Q: The target is large ribosomal subunit protein bL25 from Deinococcales: MELKAYNRQGTQDLAQKGLIPAVAYNKDKNISFAVEAKAFDRVFRAQSTHGLVELQLEGGETLPALVKSVQMDKRRRVPVHADFFLVTYGQEIEAPVPVHTTGKAKGVAENGGILDVLVHNLSIIAPGPRRIPAEIVVDVTKLDIGDVITAGDIQLPENIKLAVDPSLAVVTVLPPQKMAATSDEAEGSEQTAASAEE

The starting minibinder is: SYVMMEIEKIMDKIEVLLVELNKKSPEEEKEFGKIFERFVFFWNRQKERLSEEELEKFKKILEELAEEIERVLRELQ

A: All structures here, and all verdicts on binding, are computed rather than measured.

Q: How would you rate changing the binder's glutamate 15 to lysine and tryptophan 43 to tyrosine: positive, negative or null for affinity?

A: Strongly negative, the prediction says, with no reliable placement on the target. Binder Glu15 starts against target Tyr89, Gly128 and Arg130, hydrogen-bonding to the arginine's backbone, while Trp43 has no consistent partner. Lysine may repel that arginine, though the two substitutions aren't separated.

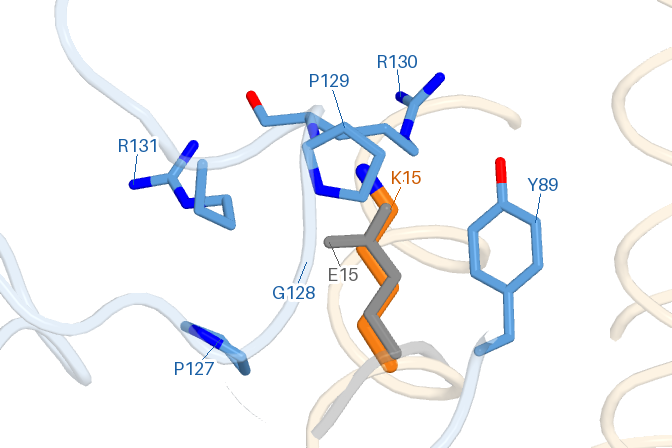
Glutamate 15 to lysine, overlaid on the earlier pose near target Tyr89 and Arg130, with the old side chain gray, the new orange and target residues blue. Each close-up shows one of several predicted models, with close polar atoms joined by dashes; the text follows the consensus of the predictions, so the two can differ.

Q: Would glutamate 15 to methionine compromise the binder's hold?

A: Yes, severely: no convincing complex is predicted. Methionine cannot replace glutamate's hydrogen bond to the target backbone, which suggests packing alone is insufficient here.

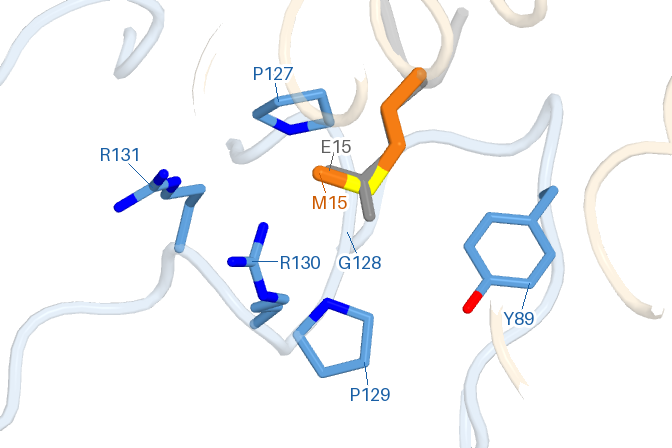
Glutamate 15 to methionine, near target Tyr89 and Arg130.

Q: Would phenylalanine 41 to tyrosine tighten or loosen the grip?

A: Loosen it greatly, as modelled, leaving the binding position uncertain. Binder Phe41 rests against target Glu54, Thr62, Leu63 and Pro64, where an added hydroxyl may lack room or a partner.

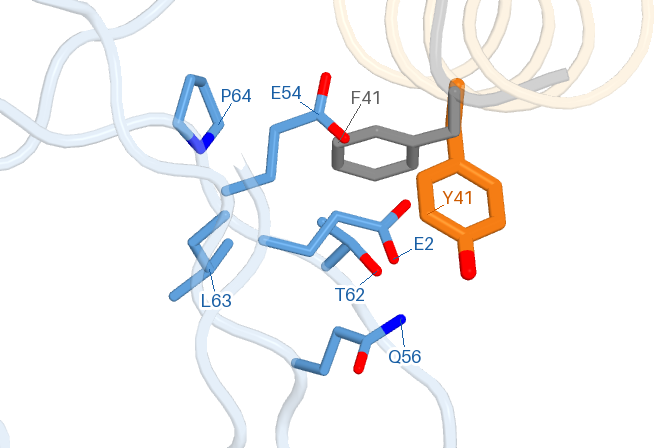
Phenylalanine 41 to tyrosine, near target Glu54, Thr62, Leu63 and Pro64.

Q: Is phenylalanine 36 to tyrosine bad news for binding?

A: No, predicted binding rises, making this the best design so far. Both rings lie against target Tyr89, and binder Glu15 loses contact with target Gly128, so the contacts don't explain the gain.

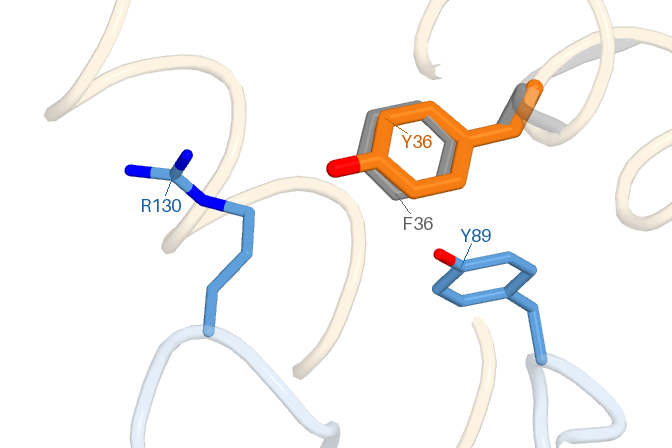
Phenylalanine 36 to tyrosine, near target Tyr89 and Arg130.

Q: Does glycine 33 to alanine improve or worsen binding?

A: Neither; the prediction looks neutral. The added methyl turns a glancing contact with target Tyr89 into packing, without evident benefit, so glycine stays.

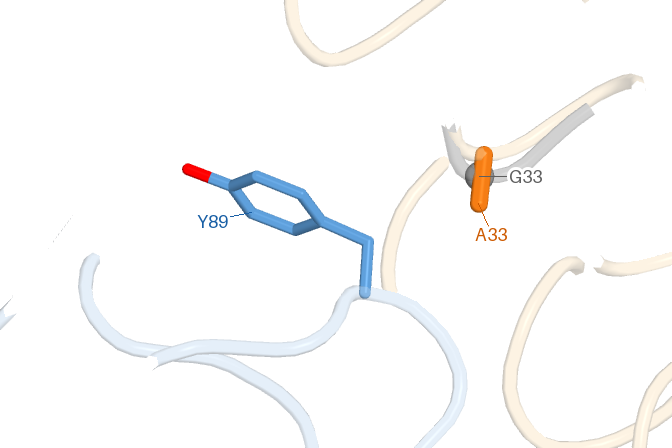
Glycine 33 to alanine, near target Tyr89.

Q: Does a mutant with glutamate 15 to glutamine, glutamate 37 to leucine and valine 40 to isoleucine bind less well than the best design so far?

A: Yes, far less well by prediction, with no dependable complex. All three original residues touch target Tyr89; binder Glu15 also meets target Arg130, and binder Glu37 meets target Pro64. Losing Glu15 is a plausible cause, but isn't isolated.

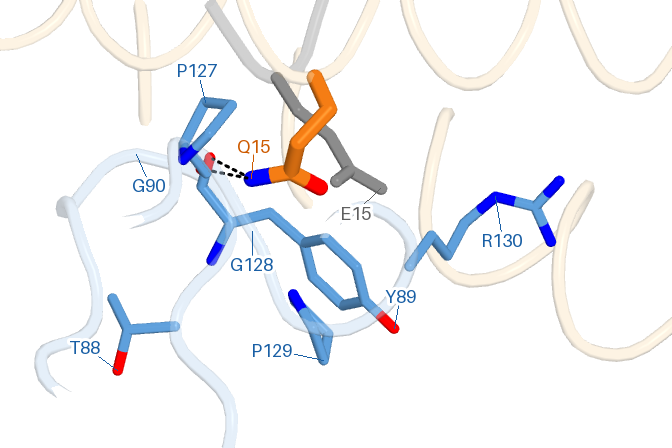
Glutamate 15 to glutamine, near target Tyr89 and Arg130.

Q: How do valine 16 to aspartate, glutamate 29 to arginine and glycine 33 to alanine rate together?

A: Positive for predicted affinity, and all three carry forward. Binder Val16 packs against target Pro127 and Asn159; aspartate instead forms a salt bridge with target Arg131 and hydrogen-bonds to Asn159. Binder Glu29 only grazes target Tyr89 and Gly90, whereas arginine hydrogen-bonds to the former's backbone and rests on the latter. Binder Leu18 also gains contact with target Tyr89, while binder Asn22 loses its hold on Gly90. Since the alanine alone looks neutral, the new polar contacts are the likelier explanation.

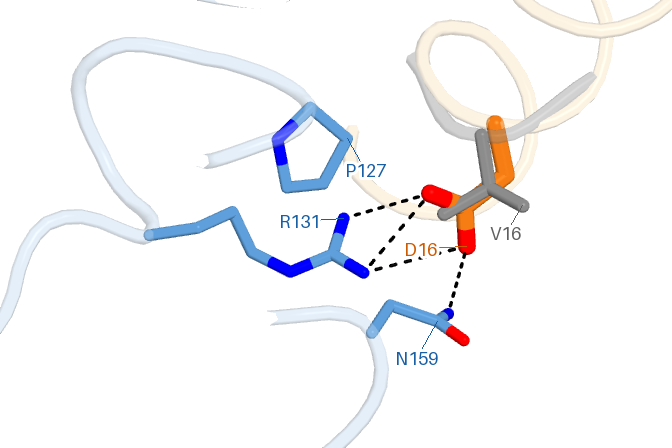
Valine 16 to aspartate, near target Pro127, Arg131 and Asn159.

Q: Would phenylalanine 39 to leucine compromise the hold?

A: Unlikely; the computed hold stays about the same. Neither side chain consistently reaches the target, and phenylalanine stays.

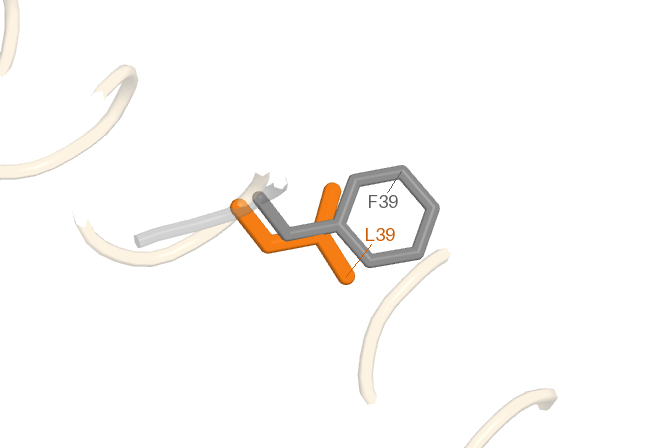
Phenylalanine 39 to leucine, with no target residue close enough to draw.

Q: Would aspartate 12 to threonine with tryptophan 43 to tyrosine tighten or loosen the grip?

A: Tighten it, by prediction, and both join the best design so far. Binder position 12 gives up salt bridges to target Arg130 and Arg131 but still packs against Arg131, and binder Tyr43 newly brushes Arg130. Meanwhile, binder Glu15 gains packing against target Pro129 and Arg130, and binder Asp16 against Arg131. Better seating of those acids may outweigh the lost bridges, but neither substitution can be credited alone.

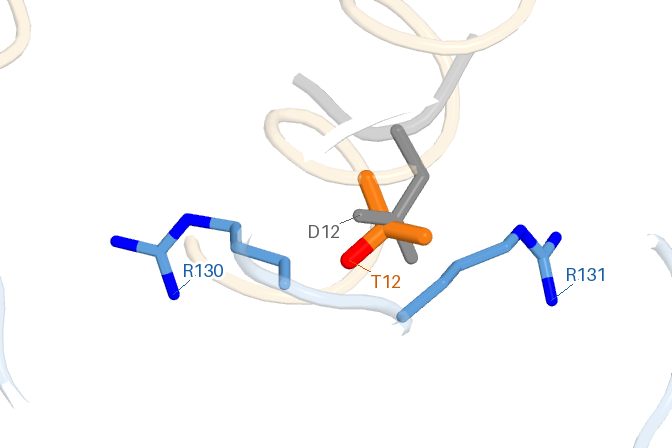
Aspartate 12 to threonine, near target Arg130 and Arg131.

Q: Is phenylalanine 41 to valine bad news?

A: Yes, predicted binding suffers. Valine still touches target Glu54 but loses Thr62, Leu63 and Pro64, apparently being too short to span the patch.

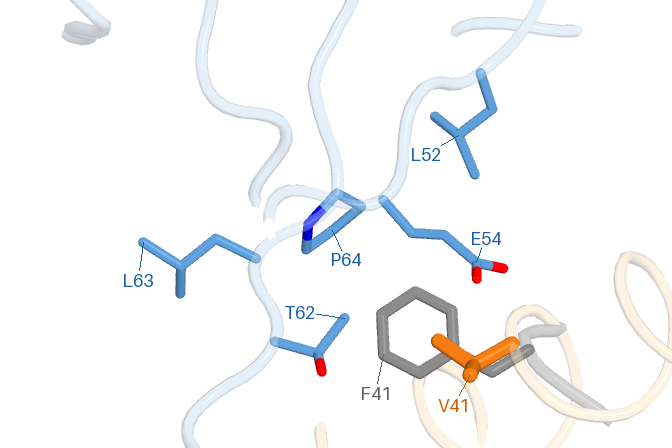
Phenylalanine 41 to valine, near target Glu54, Thr62, Leu63 and Pro64.

Q: Do methionine 11 to arginine, glutamate 15 to asparagine and asparagine 22 to glutamine improve or worsen binding?

A: They are predicted to worsen it sharply, leaving no trustworthy placement. Binder Met11 packs against target Arg130, which now also forms a salt bridge with binder Glu15; binder Asn22 only skims the target. Removing the acid and adding a positive charge beside that arginine could both hurt.

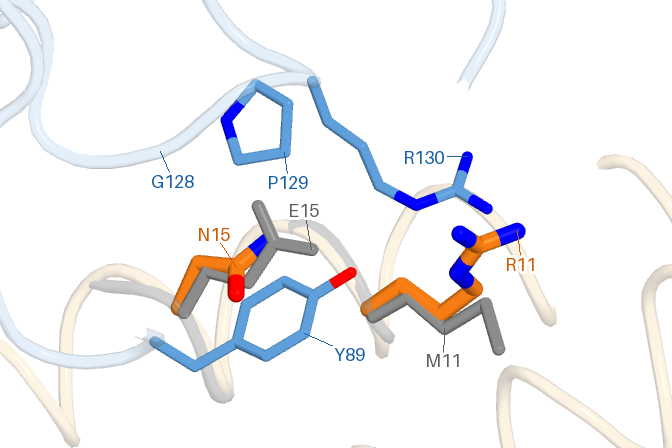
Glutamate 15 to asparagine and methionine 11 to arginine, overlaid on the earlier pose near target Tyr89 and Arg130.

Q: Does the mutant with leucine 18 to phenylalanine, alanine 33 to glutamate and arginine 45 to glutamate bind less well?

A: Yes, far less well, as computed. Binder positions 18 and 33 still touch target Tyr89, and Glu33 even hydrogen-bonds to its backbone. But binder Arg45's salt bridges to target Glu2 and Glu54 give way to a like charge near Glu2, making that reversal the main suspect.

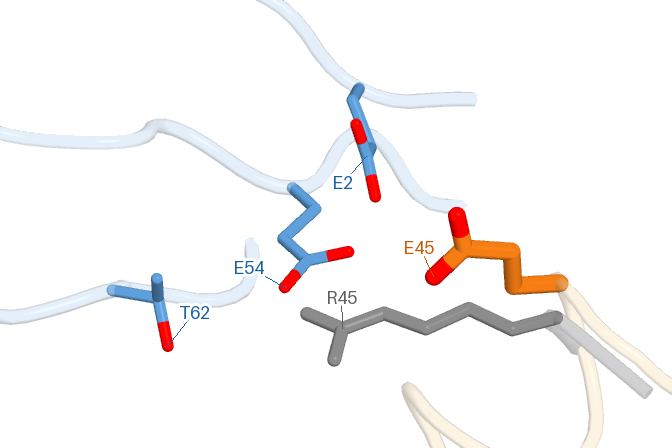
Arginine 45 to glutamate, near target Glu2 and Glu54.

Q: Is aspartate 16 to glutamate positive, negative or null?

A: Negative, the prediction suggests. Glutamate keeps the salt bridge to target Arg131 and hydrogen-bonds to target Asn159, but packs against Pro127 instead of Arg131. The longer chain may fit less well, though the contacts don't settle it.

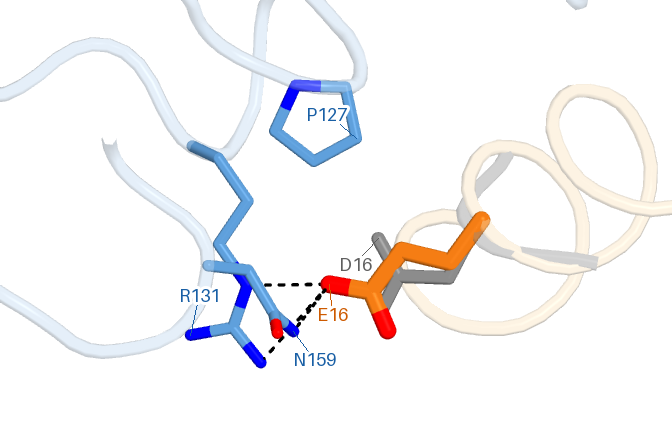
Aspartate 16 to glutamate, near target Pro127, Arg131 and Asn159.

Q: Would glutamate 8 to arginine, glutamate 15 to aspartate and arginine 45 to lysine compromise the hold?

A: Yes, badly, with no credible complex predicted. Aspartate and lysine preserve charge but may fall short of their target partners, Arg130 and the Glu2 and Glu54 pair respectively. Binder position 8, which grazes Arg130, also turns positive. Any of these could contribute.

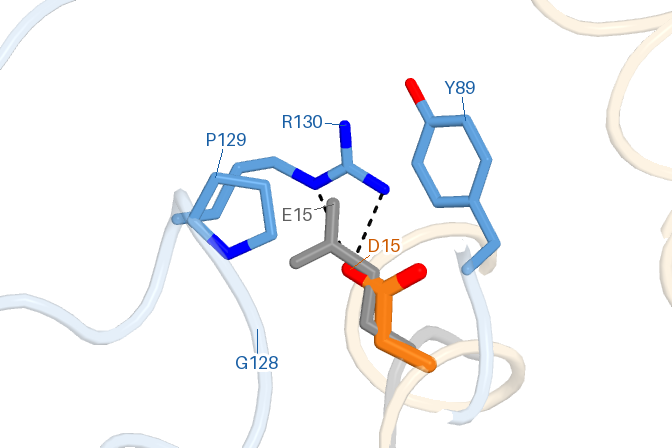
Glutamate 15 to aspartate, near target Tyr89 and Arg130.

Q: Would aspartate 16 to valine with glutamate 28 to arginine tighten or loosen the grip?

A: Loosen it greatly, as modelled. Valine returns to target Pro127 and Asn159, sacrificing aspartate's salt bridge with Arg131, while binder Met11 and Glu15 lose packing against target Arg130. New contacts from other binder residues to Arg131 apparently don't compensate. Binder position 28 has no regular partner either way, so suspicion falls on the valine.

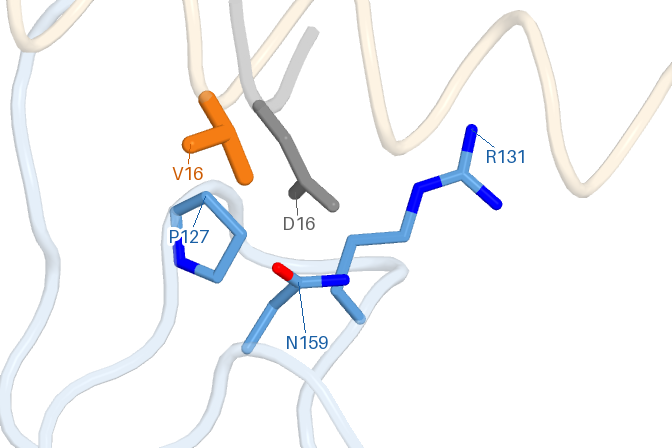
Aspartate 16 to valine, near target Pro127, Arg131 and Asn159.

Q: Are glutamate 15 to asparagine, valine 40 to arginine and phenylalanine 41 to tryptophan bad news?

A: Yes, predicted binding suffers heavily, and the placement becomes unreliable. This removes the acid paired with target Arg130, enlarges the ring against target Pro64, and adds bulk and charge where valine skims target Leu52 and Tyr89. Their effects can't be separated.

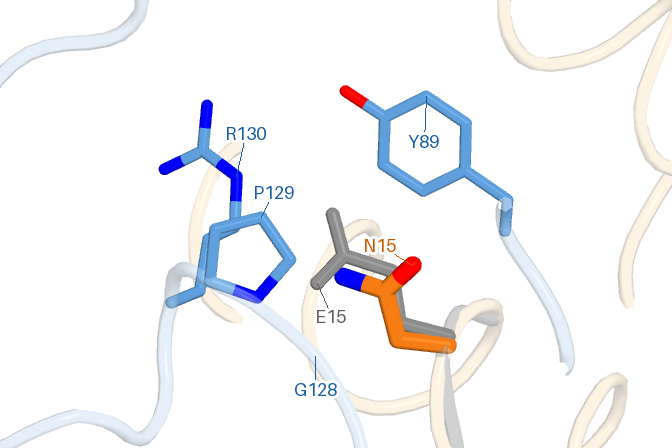
Glutamate 15 to asparagine, overlaid on the earlier pose near target Tyr89 and Arg130.

Q: Does tyrosine 36 to isoleucine improve or worsen binding?

A: It worsens predicted binding. Isoleucine still touches target Tyr89, though binder Asp16 loses packing against target Arg131. A flat ring may suit Tyr89 better than a branched chain.

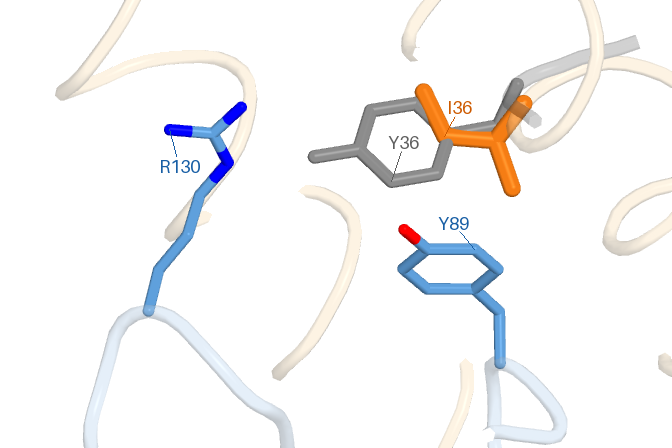
Tyrosine 36 to isoleucine, near target Tyr89 and Arg130.

Q: Does the mutant with glutamate 15 to asparagine, valine 40 to serine and phenylalanine 41 to tyrosine bind less well?

A: Yes, it is expected to bind far less well, with no clear position on the target. It loses the salt bridge to target Arg130, shrinks a side chain near target Leu52, and repeats the tyrosine substitution that is damaging alone in the starting design.

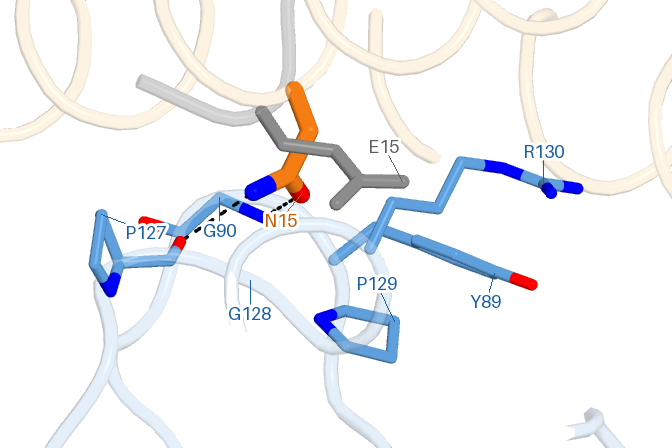
Glutamate 15 to asparagine, near target Tyr89, Pro129 and Arg130.

Q: Which design is best overall?

A: The one combining aspartate 12 to threonine, valine 16 to aspartate, glutamate 29 to arginine, glycine 33 to alanine, phenylalanine 36 to tyrosine and tryptophan 43 to tyrosine. It has a confidently modelled interface and is predicted to bind far better than the start: SYVMMEIEKIMTKIEDLLVELNKKSPEERKEFAKIYERFVFFYNRQKERLSEEELEKFKKILEELAEEIERVLRELQ

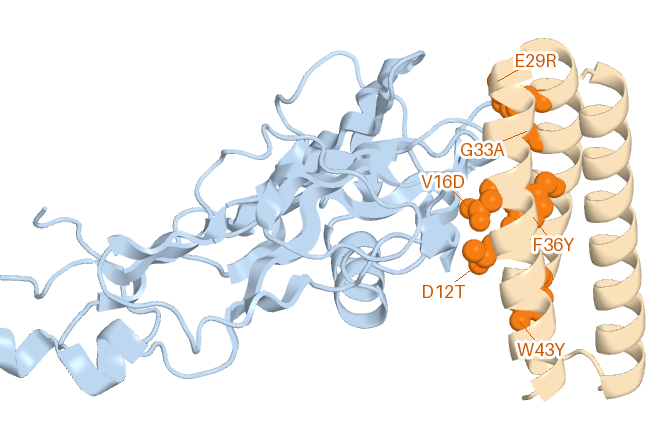
The final complex, with the target pale blue, the binder pale orange and changed side chains as orange spheres.

Q: What does this target want from a binder?

A: On the binder's first helix, the predictions favor Glu15 and Asp16, paired with target Arg130 and Arg131. Every mutant lacking Glu15 fares far worse, and even lengthening Asp16 to glutamate costs predicted binding.

On the second helix, they favor Tyr36 against target Tyr89, Phe41 across target Glu54 and Thr62 through Pro64, and probably Arg45 facing target Glu2 and Glu54. Binder Leu18, Arg29, Ala33 and Glu37 also surround Tyr89. Support for binder Thr12, Arg29 and Tyr43 comes only from combinations.

The predictions argue against replacing Glu15, shrinking Phe41 or giving it a hydroxyl, and trading the ring at 36 for isoleucine. Less directly, they warn against putting like charges beside the target's arginine pair or its two glutamates.